# Editing a minibinder against an ArsR family regulator

The starting design is an 84-residue helical minibinder that sits against a transcriptional regulator of the ArsR family from Rhodobacter sp. SW2. All structures and binding effects described here come from computation rather than measurement.

Target sequence: MLEQAEVTTAFLRAISHPARLVILCRLAEGPANVGDLEAFTGLPQAEVSKHLARLRADGLVAAERLGRARTYALTDMRASRIMRTLYCEFCAPESDQLV

Starting binder: MSKFLELMKELMEKARKIASDEEREALDEVYEIIKDSGSIPEIDEAIPMLLSMVQSTDNPELKELLKTMLIILNAYRFYKKQHQ

Predicted structure:
């Protein structure tokens, strides 16, 4: 329980940072390499890599090696669930809302 | 009719009121990209533009509005990708 609360807190802090929010949102769609994230964010490689290092340290993202390239993926399914919740609260028509 | 376009229009109007002339031009560009449909290509064009504005603005109130727009835009993109 405390370990899950600490991961949840780290996730909430990460999404309060706009660049890390965008990176997490892209990774919720599926794995991506640094080049994909550069294109999606408009940020230079060094900055993307710095944010990825922070997300890895917080346990939110893992790197996988595919030959010479690294692919990053979420370790925590909560990003996907949070994105669905945000859609329901802010974007969906009222007829699609559960409450 | 989704809440997405209504919310983005409302946030853009609030942001325009407190933005500099240069920031207002950038906001208008983003709005023109997404205003009709908010398709995936349009959203993917808008995201780096909004993120750049968040990082460059010295106006903390505008910064919070831009962050809110980023959240809404990314949530909507996620929905659209799941329903392609």
């Amino acid at each position: 329980m405390l370990e899950q609360a600490e991961v949840t807190t780290a996730f909430l802090r990460a999404i309060s940072h706009p660049a890390r929010l965008v990176i997490l949102c892209r990774l919720a769609e599926g794995p991506a390499n640094v080049g994909d994230l550069e294109a999606f964010t408009g940020l230079p490689q060094a900055e993307v890599s710095k944010h990825l290092a922070r997300l890895r340290a917080d346990g939110l993202v893992a790197a996988e090696r595919l030959g010479r390239a690294r692919t990053y993926a979420l370790t925590d399914m909560r990003a996907s669930r949070i994105m669905r919740t945000l859609y329901c609260e802010f974007c969906a028509p009222e007829s699609d809302q559960l409450v | 009719m989704s809440k997405f376009l209504e919310l983005m229009k409302e946030l853009m109007e609030k942001a325009r009121k407190i933005a500099s002339d240069e920031e207002r031009e950038a906001l208008d560009e983003v709005y023109e990209i997404i205003k009709d449909s908010g398709s995936i290509p349009e959203i993917d064009e808008a995201i780096p533009m909004l993120l750049s504005m968040v990082q460059s603005t010295d106006n903390p109130e505008l910064k919070e509005l831009l962050k809110t727009m980023l959240i809404i835009l990314n949530a909507y993109r996620f929905y659209k990708k799941q329903h392609q």

The binder's third helix lies on the target's Pro18, Val22 and Phe40. Its fourth runs from target Pro18 past Cys25 and Glu29 to Leu86 and Tyr87, and its first touches target Phe90 and Cys91. Edits always name binder residues. Each mutant is built on and compared with the reference, the best design so far.

## p.Leu51Phe

I'm worried p.Leu51Phe might wreck binding. Should I be?

Result: Yes, binding is predicted to worsen sharply. Leu51 nestles among target Pro18, Ala19, Val22, Thr41 and Leu43, whereas the mutant has no reliable pose. A rigid ring may be too bulky for this hollow.

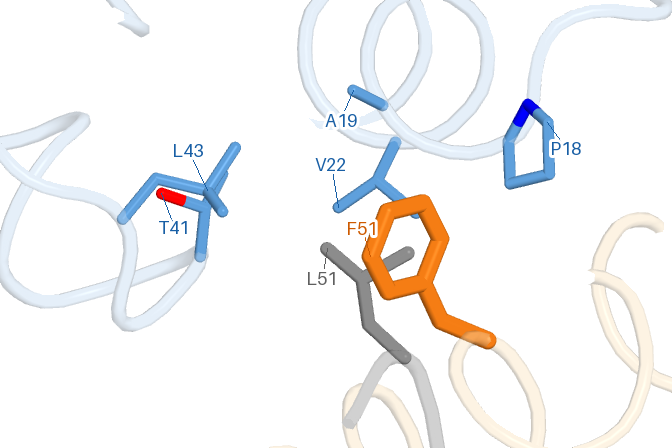
Close-up of p.Leu51Phe near target Pro18, Val22 and Leu43, with the old side chain gray, the new one orange and target residues blue. These views use one predicted model apiece and draw its polar contacts as dashes; the text counts only contacts that most of the models share.

## p.Leu7Lys/p.Tyr76Ile

How does p.Leu7Lys/p.Tyr76Ile look for binding?

Result: Poor; predicted binding deteriorates. Leu7 rests on target Phe90, and Tyr76 on target Tyr87 and Cys91. The mutant's placement is uncertain, but either the added charge or the lost ring could disturb this mostly nonpolar patch.

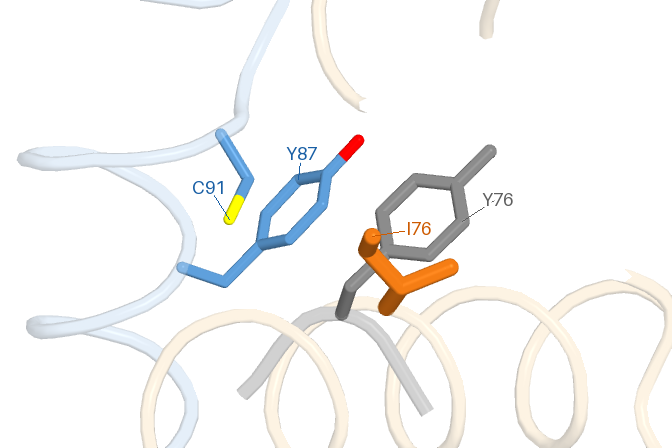
The p.Tyr76Ile edit beside target Tyr87 and Cys91.

## p.Phe4Tyr/p.Arg77His

Thinking about p.Phe4Tyr/p.Arg77His for the binder. Worth it?

Result: Probably not; binding is predicted to fall steeply, with no dependable pose. Phe4 touches target Cys91, while Arg77 forms a salt bridge with target Glu29 and leans on Phe40. Histidine may be too short for that role, though the new hydroxyl at position 4 could also matter.

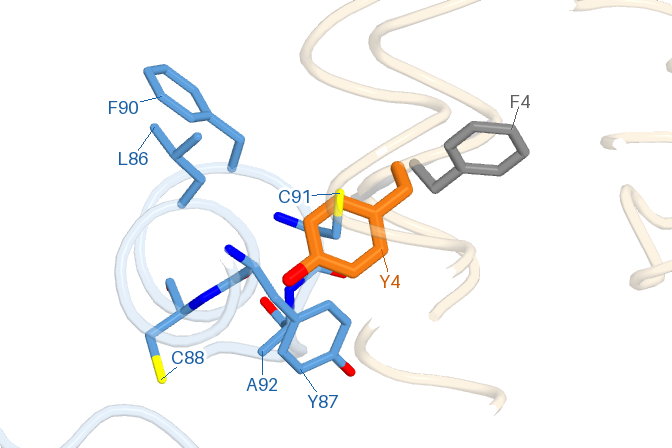
The p.Phe4Tyr edit, laid onto the reference pose, near target Phe90 and Cys91.

## p.Leu51Gln/p.Val54Ile

Should I worry that p.Leu51Gln/p.Val54Ile might wreck binding?

Result: Yes, a large loss is predicted. Leu51 and Val54 both cover target Pro18, and the mutant cannot be placed with confidence. Burying a polar amide may be costly, or the larger isoleucine may crowd the proline.

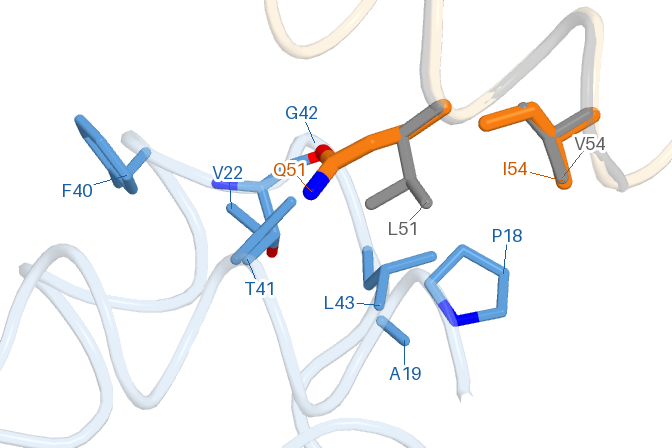
The p.Leu51Gln/p.Val54Ile edits, laid onto the reference pose, by target Pro18, Ala19 and Val22.

## p.Arg77Lys

How does p.Arg77Lys look for binding?

Result: Very poor; predicted binding drops sharply and the pose becomes unreliable. Lysine keeps the charge that pairs with target Glu29, so charge alone seems insufficient. Arginine's reach and flat end may matter for covering target Phe40.

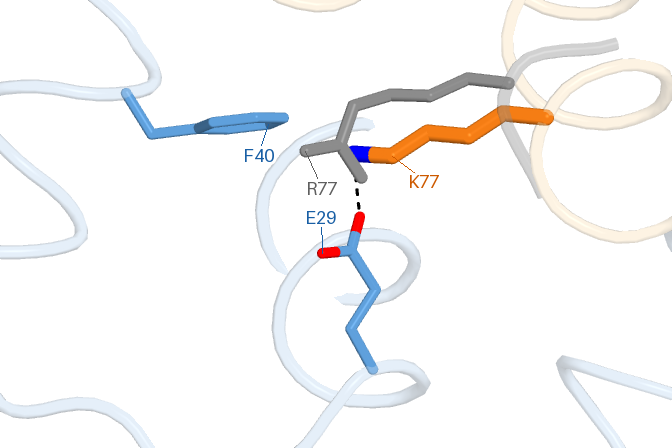
The p.Arg77Lys edit with target Glu29 and Phe40.

## p.Phe4Tyr/p.Leu51Met

Is p.Phe4Tyr/p.Leu51Met worth trying?

Result: Probably not; binding is predicted to fall, and no clear pose emerges. Methionine is nonpolar but may fit the hollow by target Val22 less snugly than branched leucine. The hydroxyl added near target Cys91 could equally be responsible.

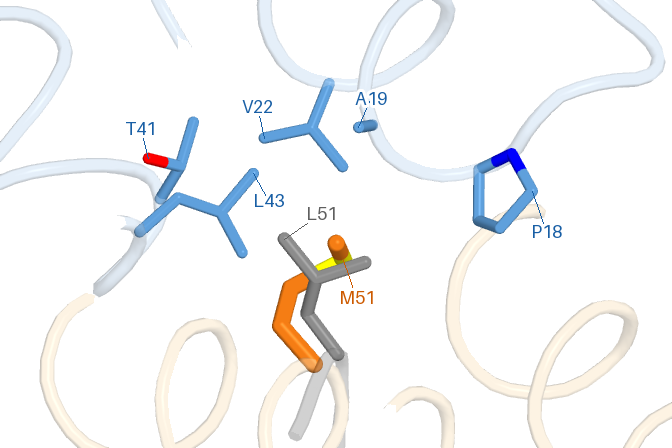
The p.Leu51Met edit among target Pro18, Val22, Thr41 and Leu43.

## p.Pro48Phe/p.Tyr76Ile

I'm worried about p.Pro48Phe/p.Tyr76Ile. Should I be?

Result: Yes, binding is predicted to be much weaker, with no trustworthy pose. Pro48 only grazes target Phe40, Thr41 and Gly42, where a large ring may lack room. Tyr76 also gives up the ring that meets target Tyr87, so the blame cannot be assigned.

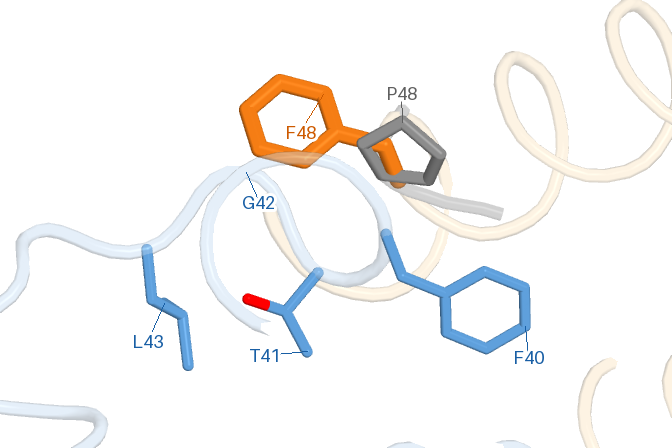
The p.Pro48Phe edit, laid onto the reference pose, near target Phe40, Thr41 and Gly42.

## p.Asn74Trp

How does p.Asn74Trp look for binding?

Result: Very poor; modelled binding deteriorates greatly. Asn74 sits against target Cys25 in the middle of the interface. The mutant has no settled placement, perhaps because tryptophan overfills that space.

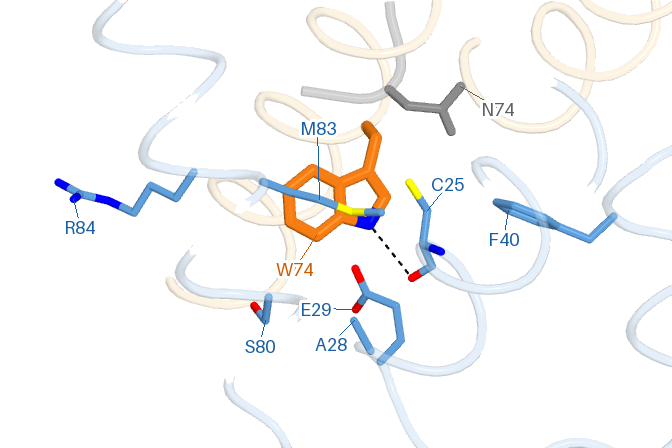
The p.Asn74Trp edit near target Cys25, Phe40 and Met83.

## p.Leu51His/p.Ile71Thr

Thinking about p.Leu51His/p.Ile71Thr. Worth it?

Result: Probably not; a large fall in binding is predicted, and the pose is uncertain. Leu51 covers target Pro18 and Val22, and Ile71 covers target Leu21 and Leu86. Both edits bring polar groups to greasy surfaces, so either could hurt.

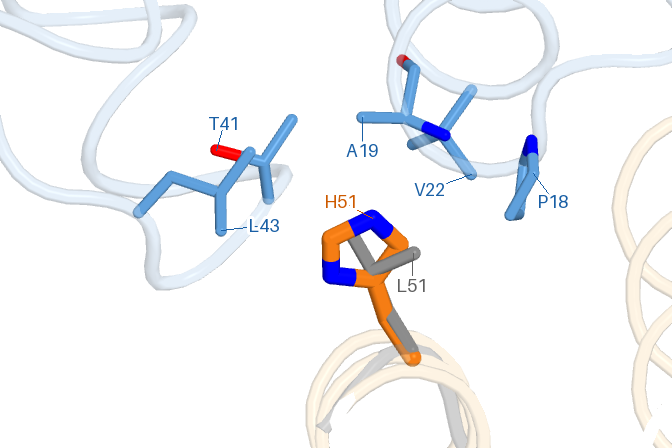
The p.Leu51His edit, laid onto the reference pose, by target Pro18, Val22 and Leu43.

## p.Tyr79His

Might p.Tyr79His wreck binding?

Result: No, it is predicted to enhance it. Tyr79 simply packs against target Tyr87. The smaller histidine keeps that contact and adds a hydrogen bond to the same residue, a plausible source of the gain. This mutant becomes the reference.

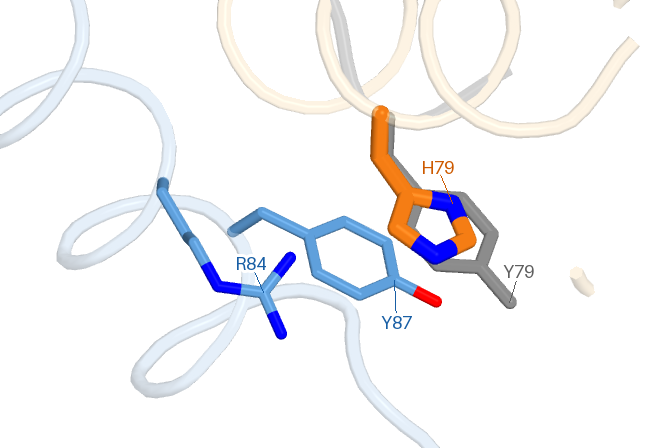
The p.Tyr79His edit with target Arg84 and Tyr87.

## p.Glu61Lys/p.Ile71Tyr

How does p.Glu61Lys/p.Ile71Tyr look for binding?

Result: Very poor; predicted binding falls far, leaving no credible pose. Glu61 has no lasting target contact, while Ile71 lies against target Leu21 and Leu86. Tyrosine may fit badly there, although the charge reversal cannot be excluded.

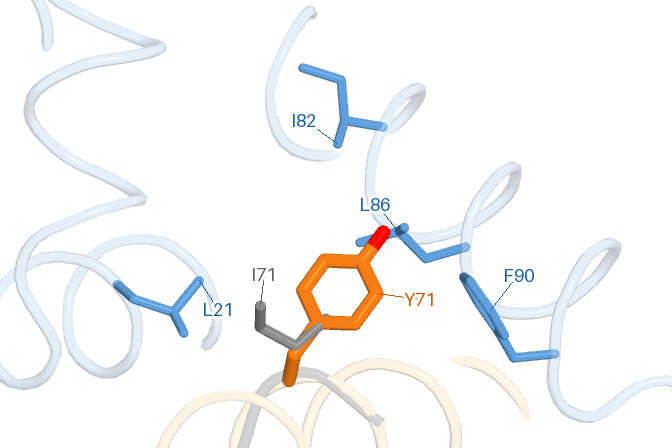
The p.Ile71Tyr edit, laid onto the reference pose, near target Leu21 and Leu86.

## p.Glu6Arg/p.Arg77Trp

Is p.Glu6Arg/p.Arg77Trp worth making?

Result: Probably, yes. A gain in binding is predicted. Position 6 makes no steady target contact before or after. Trp77 trades arginine's salt bridge for packing across target Cys25, Arg26, Glu29 and Phe40. Binder Lys81 also loses its bridge to Glu29, while binder Lys3 gains a hydrogen bond to the target's Glu89 backbone.

The broad ring may more than repay the lost charge pairs, but neither edit is tested alone. Both carry forward in the new reference.

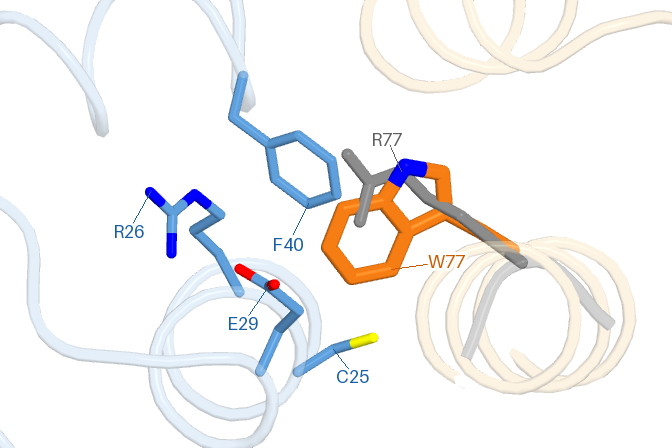
The p.Arg77Trp edit against target Cys25, Arg26, Glu29 and Phe40.

## p.Ile72Trp

I'm worried p.Ile72Trp might wreck binding. Should I be?

Result: Yes, binding is predicted to worsen greatly. Ile72 rests against target Phe90, and the mutant finds no convincing pose. Tryptophan may be too large to fit beside that ring.

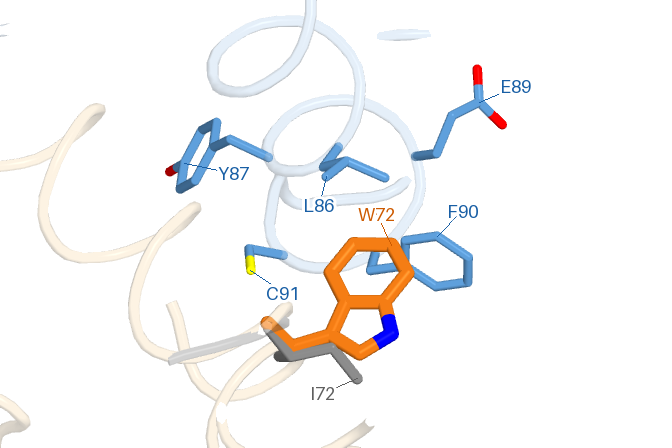
The p.Ile72Trp edit, laid onto the reference pose, near target Leu86 and Phe90.

## p.Asp44Ser/p.Lys67Met

How does p.Asp44Ser/p.Lys67Met look for binding?

Result: Promising: predicted binding improves. Asp44 just brushes target Phe40, and serine makes no steady contact. Lys67 touches target Pro18, whereas Met67 spreads over Ser16, Pro18 and Leu21. An uncharged chain may suit this largely nonpolar spot, though removing the aspartate could also help. Both edits join the reference.

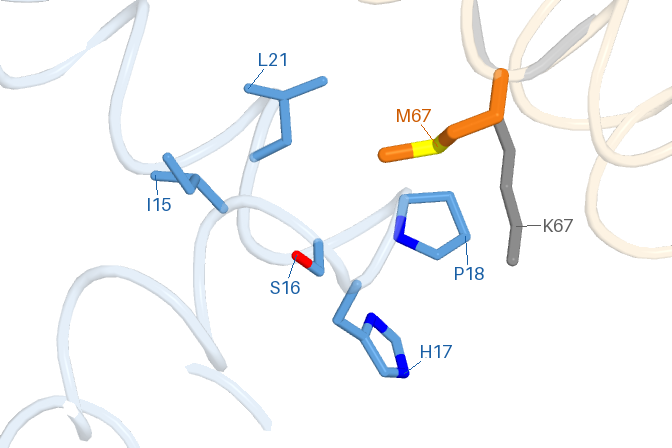
The p.Lys67Met edit beside target Ser16, Pro18 and Leu21.

## p.Val54Ala

Thinking about p.Val54Ala for the binder. Worth it?

Result: Probably not; binding is predicted to fall. Alanine still touches target Pro18, and binder Met67 picks up target His17. However, binder Gln55 loses its hydrogen bond to target Glu47, and binder Leu70 slips off target Leu21 and Val22. Valine's bulk may help hold these neighbors in place.

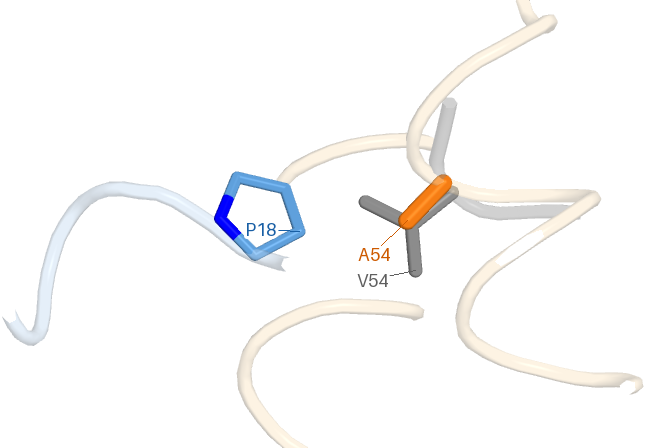
The p.Val54Ala edit next to target Pro18.

## p.Lys3Arg/p.Leu7Phe

Should I worry about p.Lys3Arg/p.Leu7Phe?

Result: No, it seems to leave predicted binding about the same. Arg3 extends lysine's backbone hydrogen bonding from target Glu89 to Cys88 and Ala92 as well, but stops packing on Cys91. Phe7 meets target Phe90 just as leucine does. The added hydrogen bonds bring no evident net gain, and the reference stays.

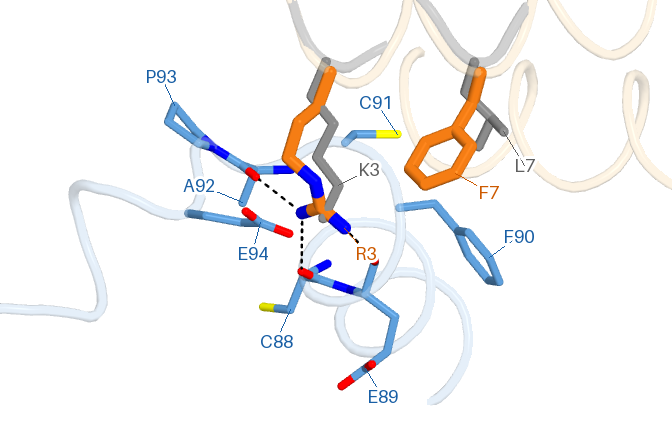
The p.Lys3Arg/p.Leu7Phe edits near target Cys88, Glu89, Phe90 and Ala92.

## p.Asn74Leu

How does p.Asn74Leu look for binding?

Result: Promising: modelled binding improves. Asn74 touches target Val22 and Cys25, and leucine keeps these while reaching Leu21 and Phe40. A nonpolar side chain of similar size probably fills the site without tryptophan's crowding. The gain comes even though binder Leu7 leaves target Phe90, Met67 leaves target Ser16, and Gln55 loses its hydrogen bond to target Glu47. This mutant becomes the reference.

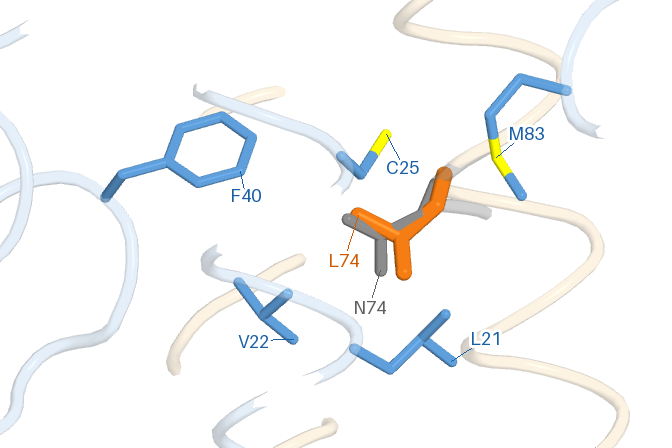
The p.Asn74Leu edit among target Leu21, Val22, Cys25 and Phe40.

## The best design

The best design carries p.Glu6Arg/p.Asp44Ser/p.Lys67Met/p.Asn74Leu/p.Arg77Trp/p.Tyr79His. It has a confidently modelled interface and is predicted to bind far better than the start.

Final binder: MSKFLRLMKELMEKARKIASDEEREALDEVYEIIKDSGSIPEISEAIPMLLSMVQSTDNPELKELLMTMLIILLAYWFHKKQHQ

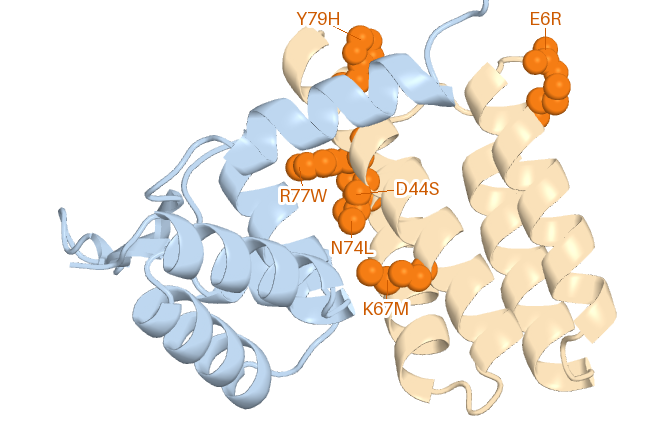
The final complex, with the target pale blue, the binder pale orange and side chains that differ from the start as orange spheres.

## What this target wants

The predictions favor close-fitting nonpolar side chains over the target's Pro18, Leu21, Val22, Cys25 and Phe40. On the binder, that means Ile47, Leu51, Val54, Leu70 and Leu74, with Met67 and the broad Trp77 supported only as parts of paired edits.

Along the target's stretch from Ser80 to Cys91, the favored design offers rings at binder positions 4, 76 and 78, a compact Ile72, and His79 to hydrogen bond with target Tyr87. Salt bridges to target Glu29 appear dispensable when tryptophan covers the area.

The predictions disfavor tryptophan at binder positions 72 and 74, alanine at 54, lysine at 77 and phenylalanine at 51. Every other mutant that replaces Phe4, Leu51, Ile71 or Tyr76 also fares worse, although each carries a second edit that may share the blame.